A phenylalanine near the start of a helix was the most distinctive residue of this site on 50S ribosomal protein L7ae, from unclassified Eubacteriales. A 66-residue minibinder was modelled around its ring.

Target sequence: MLENKIYSMLSLCQRAGKLCSGSFTCEKAIKNGKCKVLIIAEDVTGNTKPDFENMCKYYKVPMYTFSSKEKLGKYIGKSERAVVGIMDNNFATKIEGMLKQV

Starting binder: PTLDELAELLDDDSPESRRRAWRMGKRLFGLDDSPADEEATLARIYSLVRDRYEEGGEEAFEALAR

This is the structural model for those sequences.
């Protein structure tokens, strides 16, 4: 229900060219000030989550845990994705508002 | 195979893409690490790719962000 609205917005954000995905690309986007909101999958293991938590804290990027690697990839037309980043303020405001209600 | 292609594989968390990144990264950077250390080799490959893009600046990032 609300999750489906979030997936639809992520799909739209990707089609608009305003979404980045994957650990490598999202790290770069955060450090360059292009990532406005970061989403990390619930099923991420190892050091990925603490590394992104520290990075987002340092660069002042809001971070949310949501979904799974499989679903994040699926709804943006990619394989498994541990993280996705919203690179547009309008998309970020709308998606963050929904994430806070989950 | 290019640096951009390897970076895209490193963004993919599937086992298949991780194995491809391992093989491509060893070839690209001339690494002779043991196959039994796949995770350590992937971490090294990740760092080498990151270092190359930090040297390349914003132009390299825009190619990846698509």
């Amino acid at each position: 229900m609300l999750e489906n609205k979030i997936y639809s917005m992520l799909s739209l954000c990707q089609r608009a060219g305003k979404l980045c995905s994957g650990s490598f690309t999202c790290e770069k986007a955060i450090k360059n000030g292009k990532c406005k909101v970061l989403i990390i999958a619930e099923d991420v293991t190892g050091n990925t989550k603490p590394d992104f938590e520290n990075m987002c804290k340092y660069y002042k990027v809001p971070m949310y845990t949501f979904s799974s690697k499989e679903k994040l990839g699926k709804y943006i037309g990619k394989s498994e994705r541990a993280v996705v980043g919203i690179m547009d303020n309008n998309f970020a405001t709308k998606i963050e508002g929904m994430l806070k209600q989950v | 195979p290019t640096l951009d292609e390897l970076a895209e594989l490193l963004d993919d968390d599937s086992p298949e893409s991780r194995r491809r990144a391992w093989r491509m990264g060893k070839r690209l950077f001339g690494l002779d690490d043991s196959p039994a250390d796949e995770e350590a080799t992937l971490a090294r490959i990740y760092s080498l790719v990151r270092d190359r893009y930090e040297e390349g600046g914003e132009e390299a990032f825009e190619a990846l962000a698509r």

All structures here were computed, and each reported effect rests on a prediction about the interface, not a measurement.

The binder's Ala7, Tyr46, Val49, Arg50 and Tyr53 surrounded that ring, the target's Phe24, while binder residues 11 to 13 made polar contacts alongside. Below, changed residues always belong to the binder.

## Position 11

Changing Asp11 to Trp made the starting design underperform severely in silico. Asp11, in helix 1, had hydrogen-bonded to the target's backbone at Ser23, Phe24 and Thr25, and also to the Thr25 side chain. A carboxylate suits the exposed backbone NH groups at a helix's start, and a bulky indole probably could not substitute. The variant could not be placed reliably.

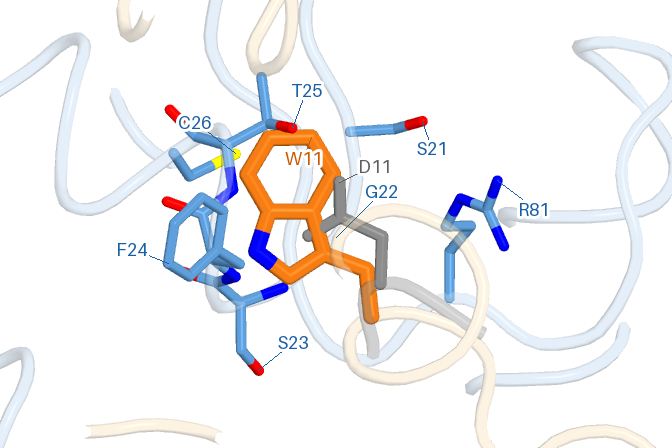
Asp11 to Trp, laid onto the earlier pose near Ser23, Phe24 and Thr25, with the old side chain gray, the new orange and target residues blue. Here and below, any dashes link polar atoms that lie close in one sampled model; some don't hold up in repeat predictions, and the text doesn't count them.

## Positions 13 and 66

With Asp13 to Asn and Arg66 to Glu, the variant greatly underperformed the running best in silico. Its pose was uncertain. Asp13, in a loop, had formed a salt bridge with the target's Lys69 and a backbone hydrogen bond with Glu80, whereas Arg66 had no steady contact. Losing the bridge was a plausible cause, though not an isolated one.

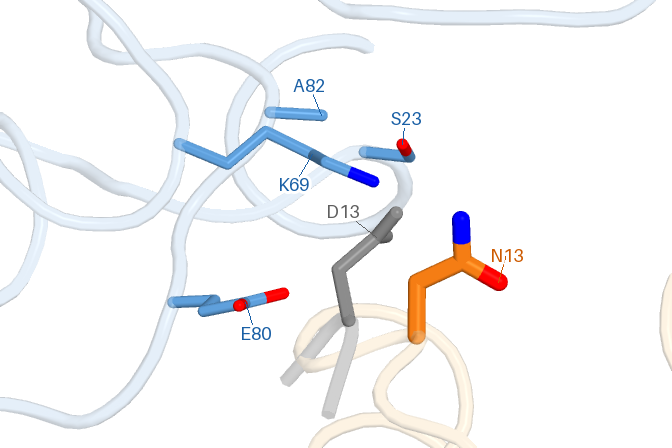
Asp13 to Asn near the target's Lys69 and Glu80.

## Position 55

Glu55 to Ala outperformed the running best in silico and was carried forward. Neither side chain at this helix 3 position steadily touched the target, so contacts did not explain the gain. Alanine's preference for helices may have helped.

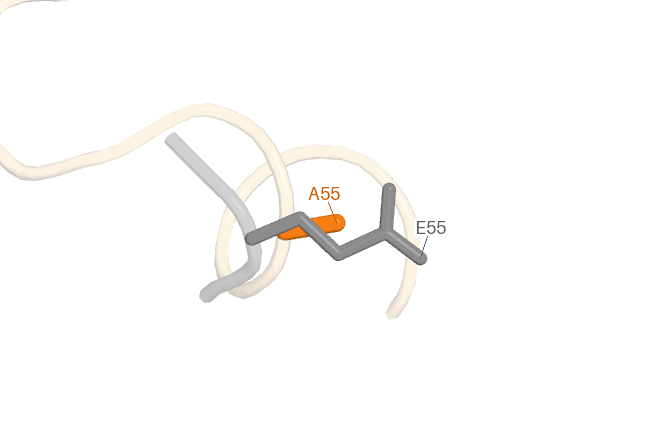
Glu55 to Ala, with no target residue close enough to draw.

## Positions 13 and 46

Asp13 to Gly with Tyr46 to Glu underperformed by a wide margin in silico, leaving no dependable pose. Tyr46, in helix 3, had rested against the target's Ser23 and Phe24 and hydrogen-bonded to Glu27 and the Ser23 backbone. Glutamate there could repel Glu27, while glycine could not bridge to Lys69. Either might have been responsible.

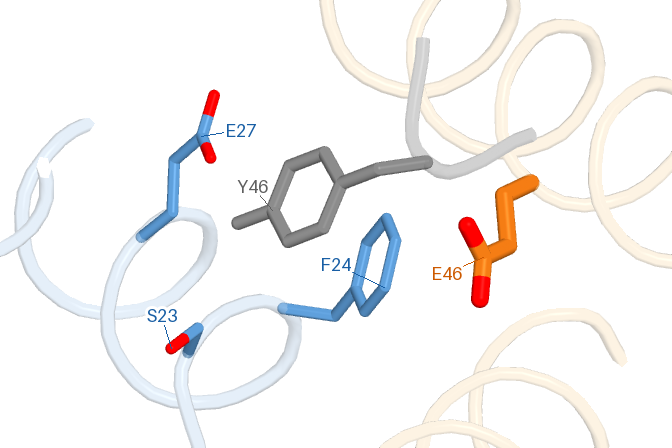
Tyr46 to Glu near the target's Ser23, Phe24 and Glu27.

## Positions 7, 49 and 52

A variant combining Ala7 to Leu, Val49 to Leu and Arg52 to Tyr underperformed in silico. Leu7 still met the target's Phe24, Leu49 lost that contact, and position 52 had no steady partner before or after. The binder shifted, gaining a salt bridge from its Glu8 to the target's Arg81 but losing Tyr46's bond to the Ser23 backbone. Larger side chains may have crowded the ring.

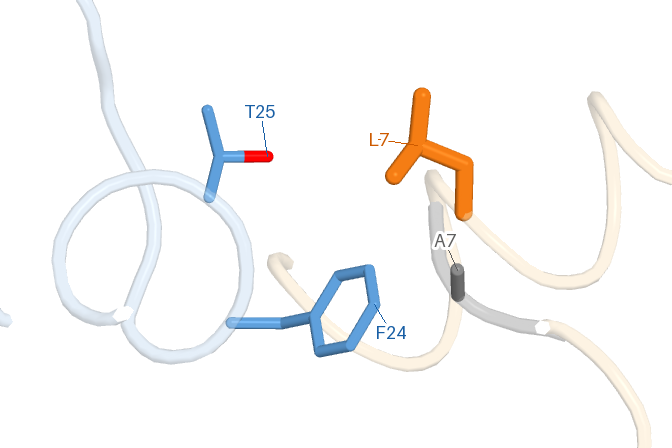
Ala7 to Leu beside the target's Phe24 and Thr25.

## Positions 11, 54 and 64

Together, Asp11 to Ser, Glu54 to Gly and Leu64 to Phe underperformed heavily in silico. No trustworthy pose emerged. Serine was probably too short to reproduce Asp11's hydrogen bonds, and glycine removed Glu54's salt bridge to the target's Lys31. Leu64 had made no steady contact. Their separate effects remained unknown.

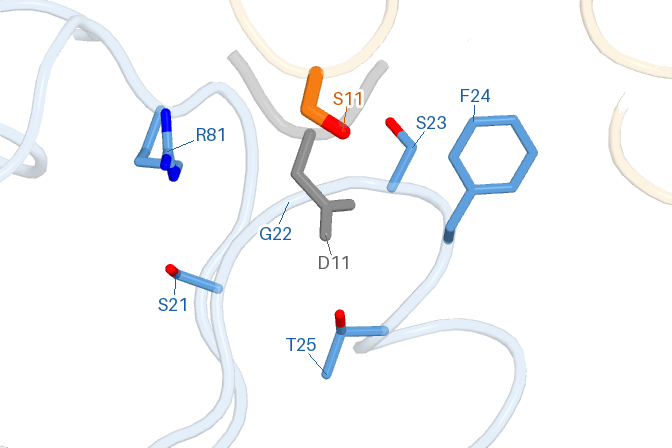
Asp11 to Ser near the target's Ser23, Phe24 and Thr25.

## Positions 12 and 49

Asp12 to Tyr plus Val49 to Ile sharply underperformed the running best in silico, and the binder's placement became uncertain. The loop residue Asp12 had hydrogen-bonded to the target's Ser79, and Val49 had touched Phe24. Both replacements added bulk, which either spot may have been unable to accommodate.

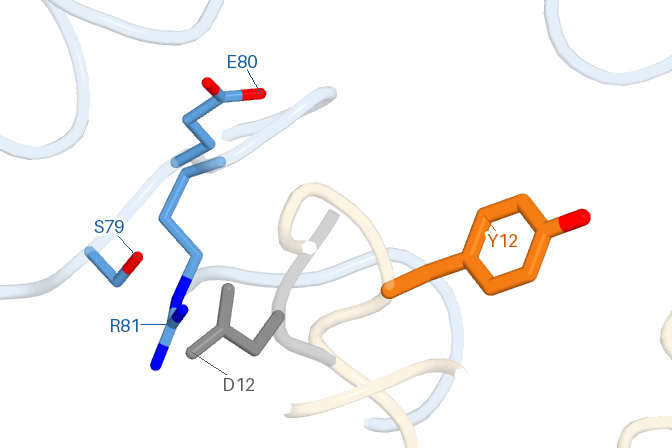
Asp12 to Tyr, laid onto the earlier pose beside the target's Ser79, Glu80 and Arg81.

## Position 51

Asp51 to Ala underperformed in silico. This helix 3 position had no steady target contact either way, and Tyr46 even gained a hydrogen bond to the target's Phe24 backbone. The contacts left the decline unexplained.

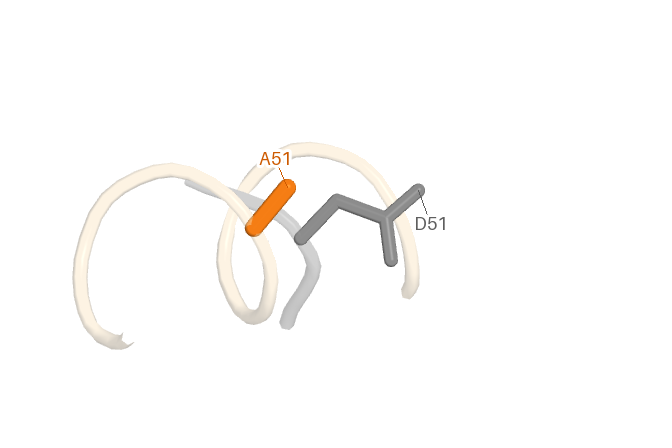
Asp51 to Ala, with no target residue near enough to show.

## Positions 14 and 53

Pairing Ser14 to Thr with Tyr53 to Val gave a variant that underperformed in silico. Position 14, in the loop, still touched the target's Glu80, and position 53 still touched Phe24. Valine may have covered the ring less well than tyrosine, but neither change was tested alone.

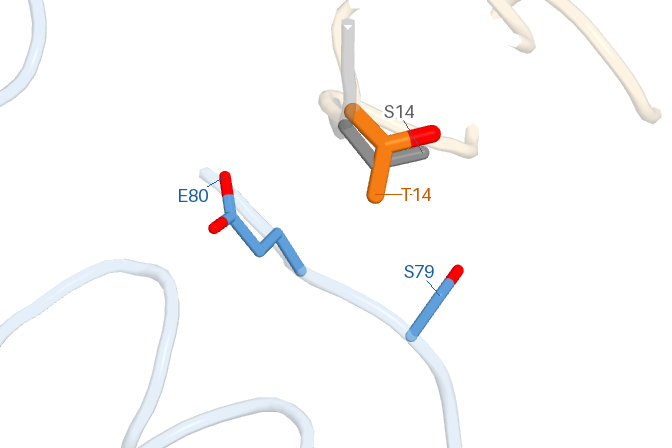
Ser14 to Thr beside the target's Ser79 and Glu80.

## Positions 18, 49 and 50

Arg18 to Glu, Val49 to Thr and Arg50 to Leu jointly underperformed in silico, and by a lot. Leu50 lay against the target's Phe24, Glu27 and Lys28 but gave up arginine's salt bridge to Glu27. Thr49 kept the Phe24 contact with a more polar side chain, and position 18 had no steady partner. The added packing may not have repaid the lost charge pair.

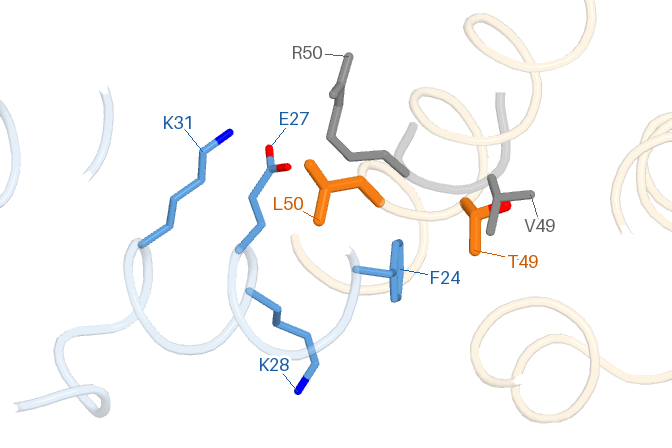
Arg50 to Leu and Val49 to Thr near the target's Phe24, Glu27 and Lys28.

## Positions 14, 50 and 54

The variant with Ser14 to Gly, Arg50 to Tyr and Glu54 to Tyr underperformed drastically in silico. Arg50 and Glu54 had paired with the target's Glu27 and Lys31, respectively, although each also sat near a like charge. Tyrosines could form neither salt bridge, and glycine removed the side chain at a position touching Glu80. Any of these losses might explain why no reliable pose remained.

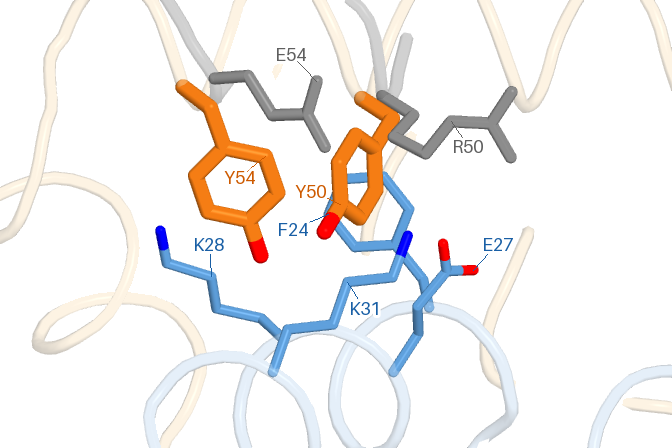
Arg50 to Tyr and Glu54 to Tyr near the target's Glu27 and Lys31.

## Positions 11 and 53

Asp11 to Asn with Tyr53 to Phe underperformed strongly in silico. Asn11 retained most of the hydrogen bonds but lost the one to the target's Ser23 backbone, along with packing against Phe24 and Thr25. Phe53 still touched Phe24. A neutral amide probably capped the target helix less well, though the missing tyrosine hydroxyl could also have mattered.

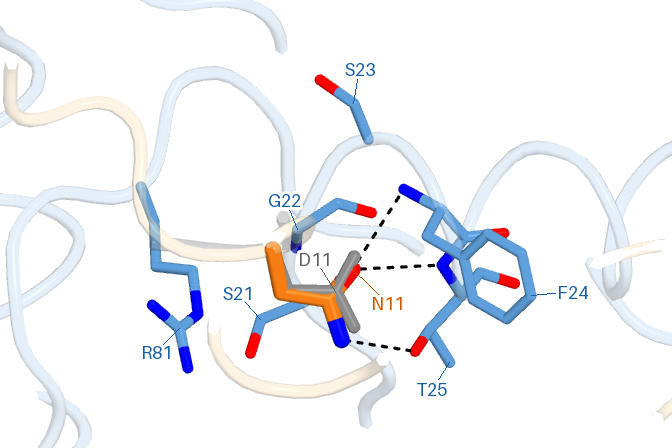
Asp11 to Asn beside the target's Ser23, Phe24 and Thr25.

## Positions 13 and 61

Changing Asp13 to Leu and Phe61 to Gln caused the design to underperform severely in silico, without a credible pose. Leucine offered no charge to the target's Lys69, like the asparagine and glycine tried earlier. Phe61, in helix 4, had no steady target contact, but an effect on the binder's fold remained possible.

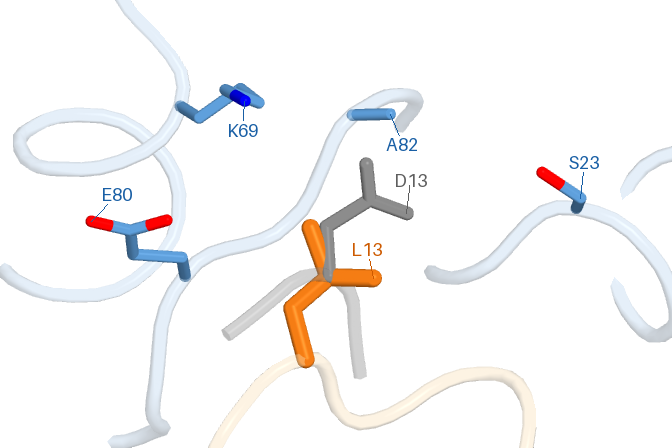
Asp13 to Leu near the target's Lys69 and Glu80.

## Positions 35, 46 and 61

Pro35 to Glu, Tyr46 to Phe and Phe61 to Asn together outperformed the running best in silico, and all were kept. Phe46 lost tyrosine's hydrogen bonds but stayed against the target's Ser23 and Phe24, and both it and Arg50 now packed against Glu27. Positions 35 and 61 had no steady contacts. The hydroxyl thus seemed dispensable, although no single change could be credited.

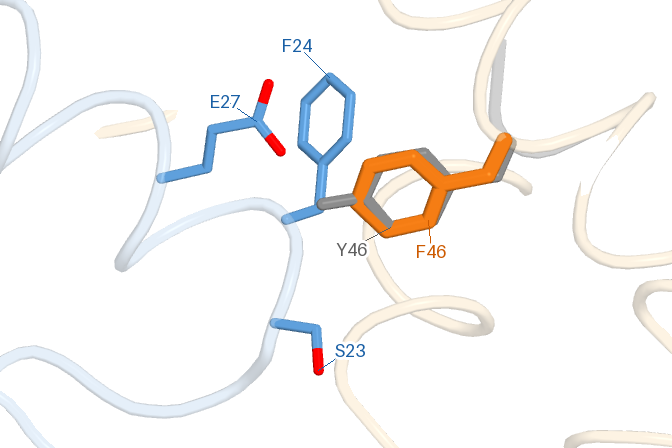
Tyr46 to Phe beside the target's Ser23, Phe24 and Glu27.

## Positions 5 and 17

With Glu5 to Arg and Ser17 to Ala, the variant outperformed in silico and became the running best. These positions, in helices 1 and 2, made no steady target contact before or after, so the interface offered no explanation.

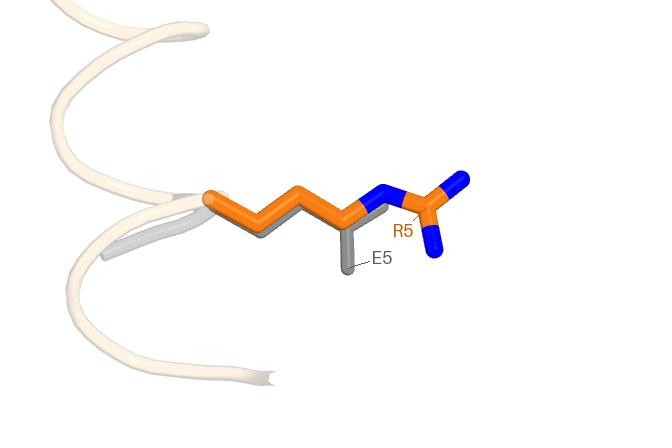
Glu5 to Arg, with no target residue within drawing range.

## Positions 7, 14 and 53

Ala7 to Phe, Ser14 to Thr and Tyr53 to Trp combined to underperform greatly in silico. Both new rings touched the target's Phe24, Trp53 also reached Lys28, and Thr14 pressed against Glu80, which serine had only grazed. Extra bulk around Phe24 may have spoiled the fit, though Thr14 could also have contributed.

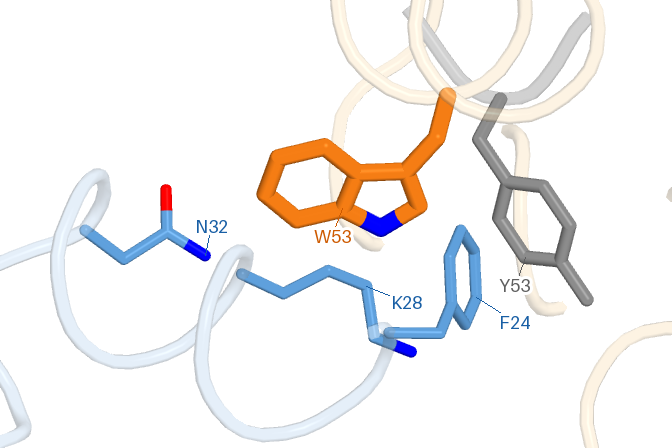
Tyr53 to Trp near the target's Phe24, Lys28 and Asn32.

## The resulting design

The overall best carried Glu5 to Arg, Ser17 to Ala, Pro35 to Glu, Tyr46 to Phe, Glu55 to Ala and Phe61 to Asn. It far outperformed the start in silico, with a confidently predicted interface. Of those positions, only 46 steadily touched the target.

Final binder: PTLDRLAELLDDDSPEARRRAWRMGKRLFGLDDSEADEEATLARIFSLVRDRYEAGGEEANEALAR

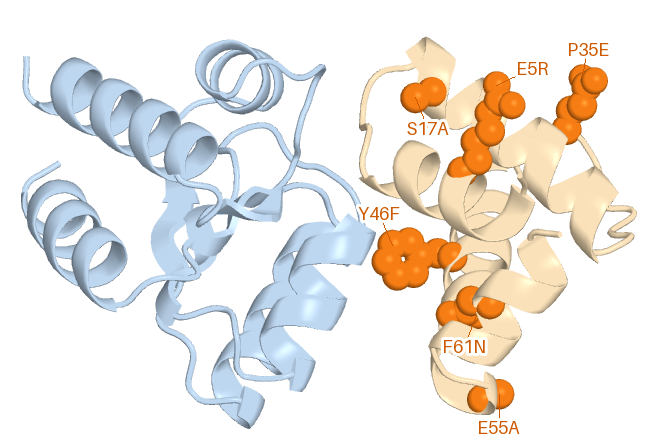
The whole final complex, with the target pale blue, the binder pale orange and side chains differing from the start as orange spheres.

## What the target wants

The predictions favored aspartate at binder position 11, facing the target backbone from Ser23 to Thr25. Around Phe24, they favored a small Ala7, a compact Val49 and aromatic rings at 46 and 53, as in Phe46 and Tyr53. They also favored retaining the binder's Asp12 for Ser79, Asp13 for Lys69, Arg50 for Glu27 and Glu54 for Lys31.

Most of these preferences were inferred from combined changes. Within that limit, the predictions argued against replacing Asp11, removing the charge pairs or adding bulk around Phe24. They also favored keeping Asp51, despite its lack of a steady target contact.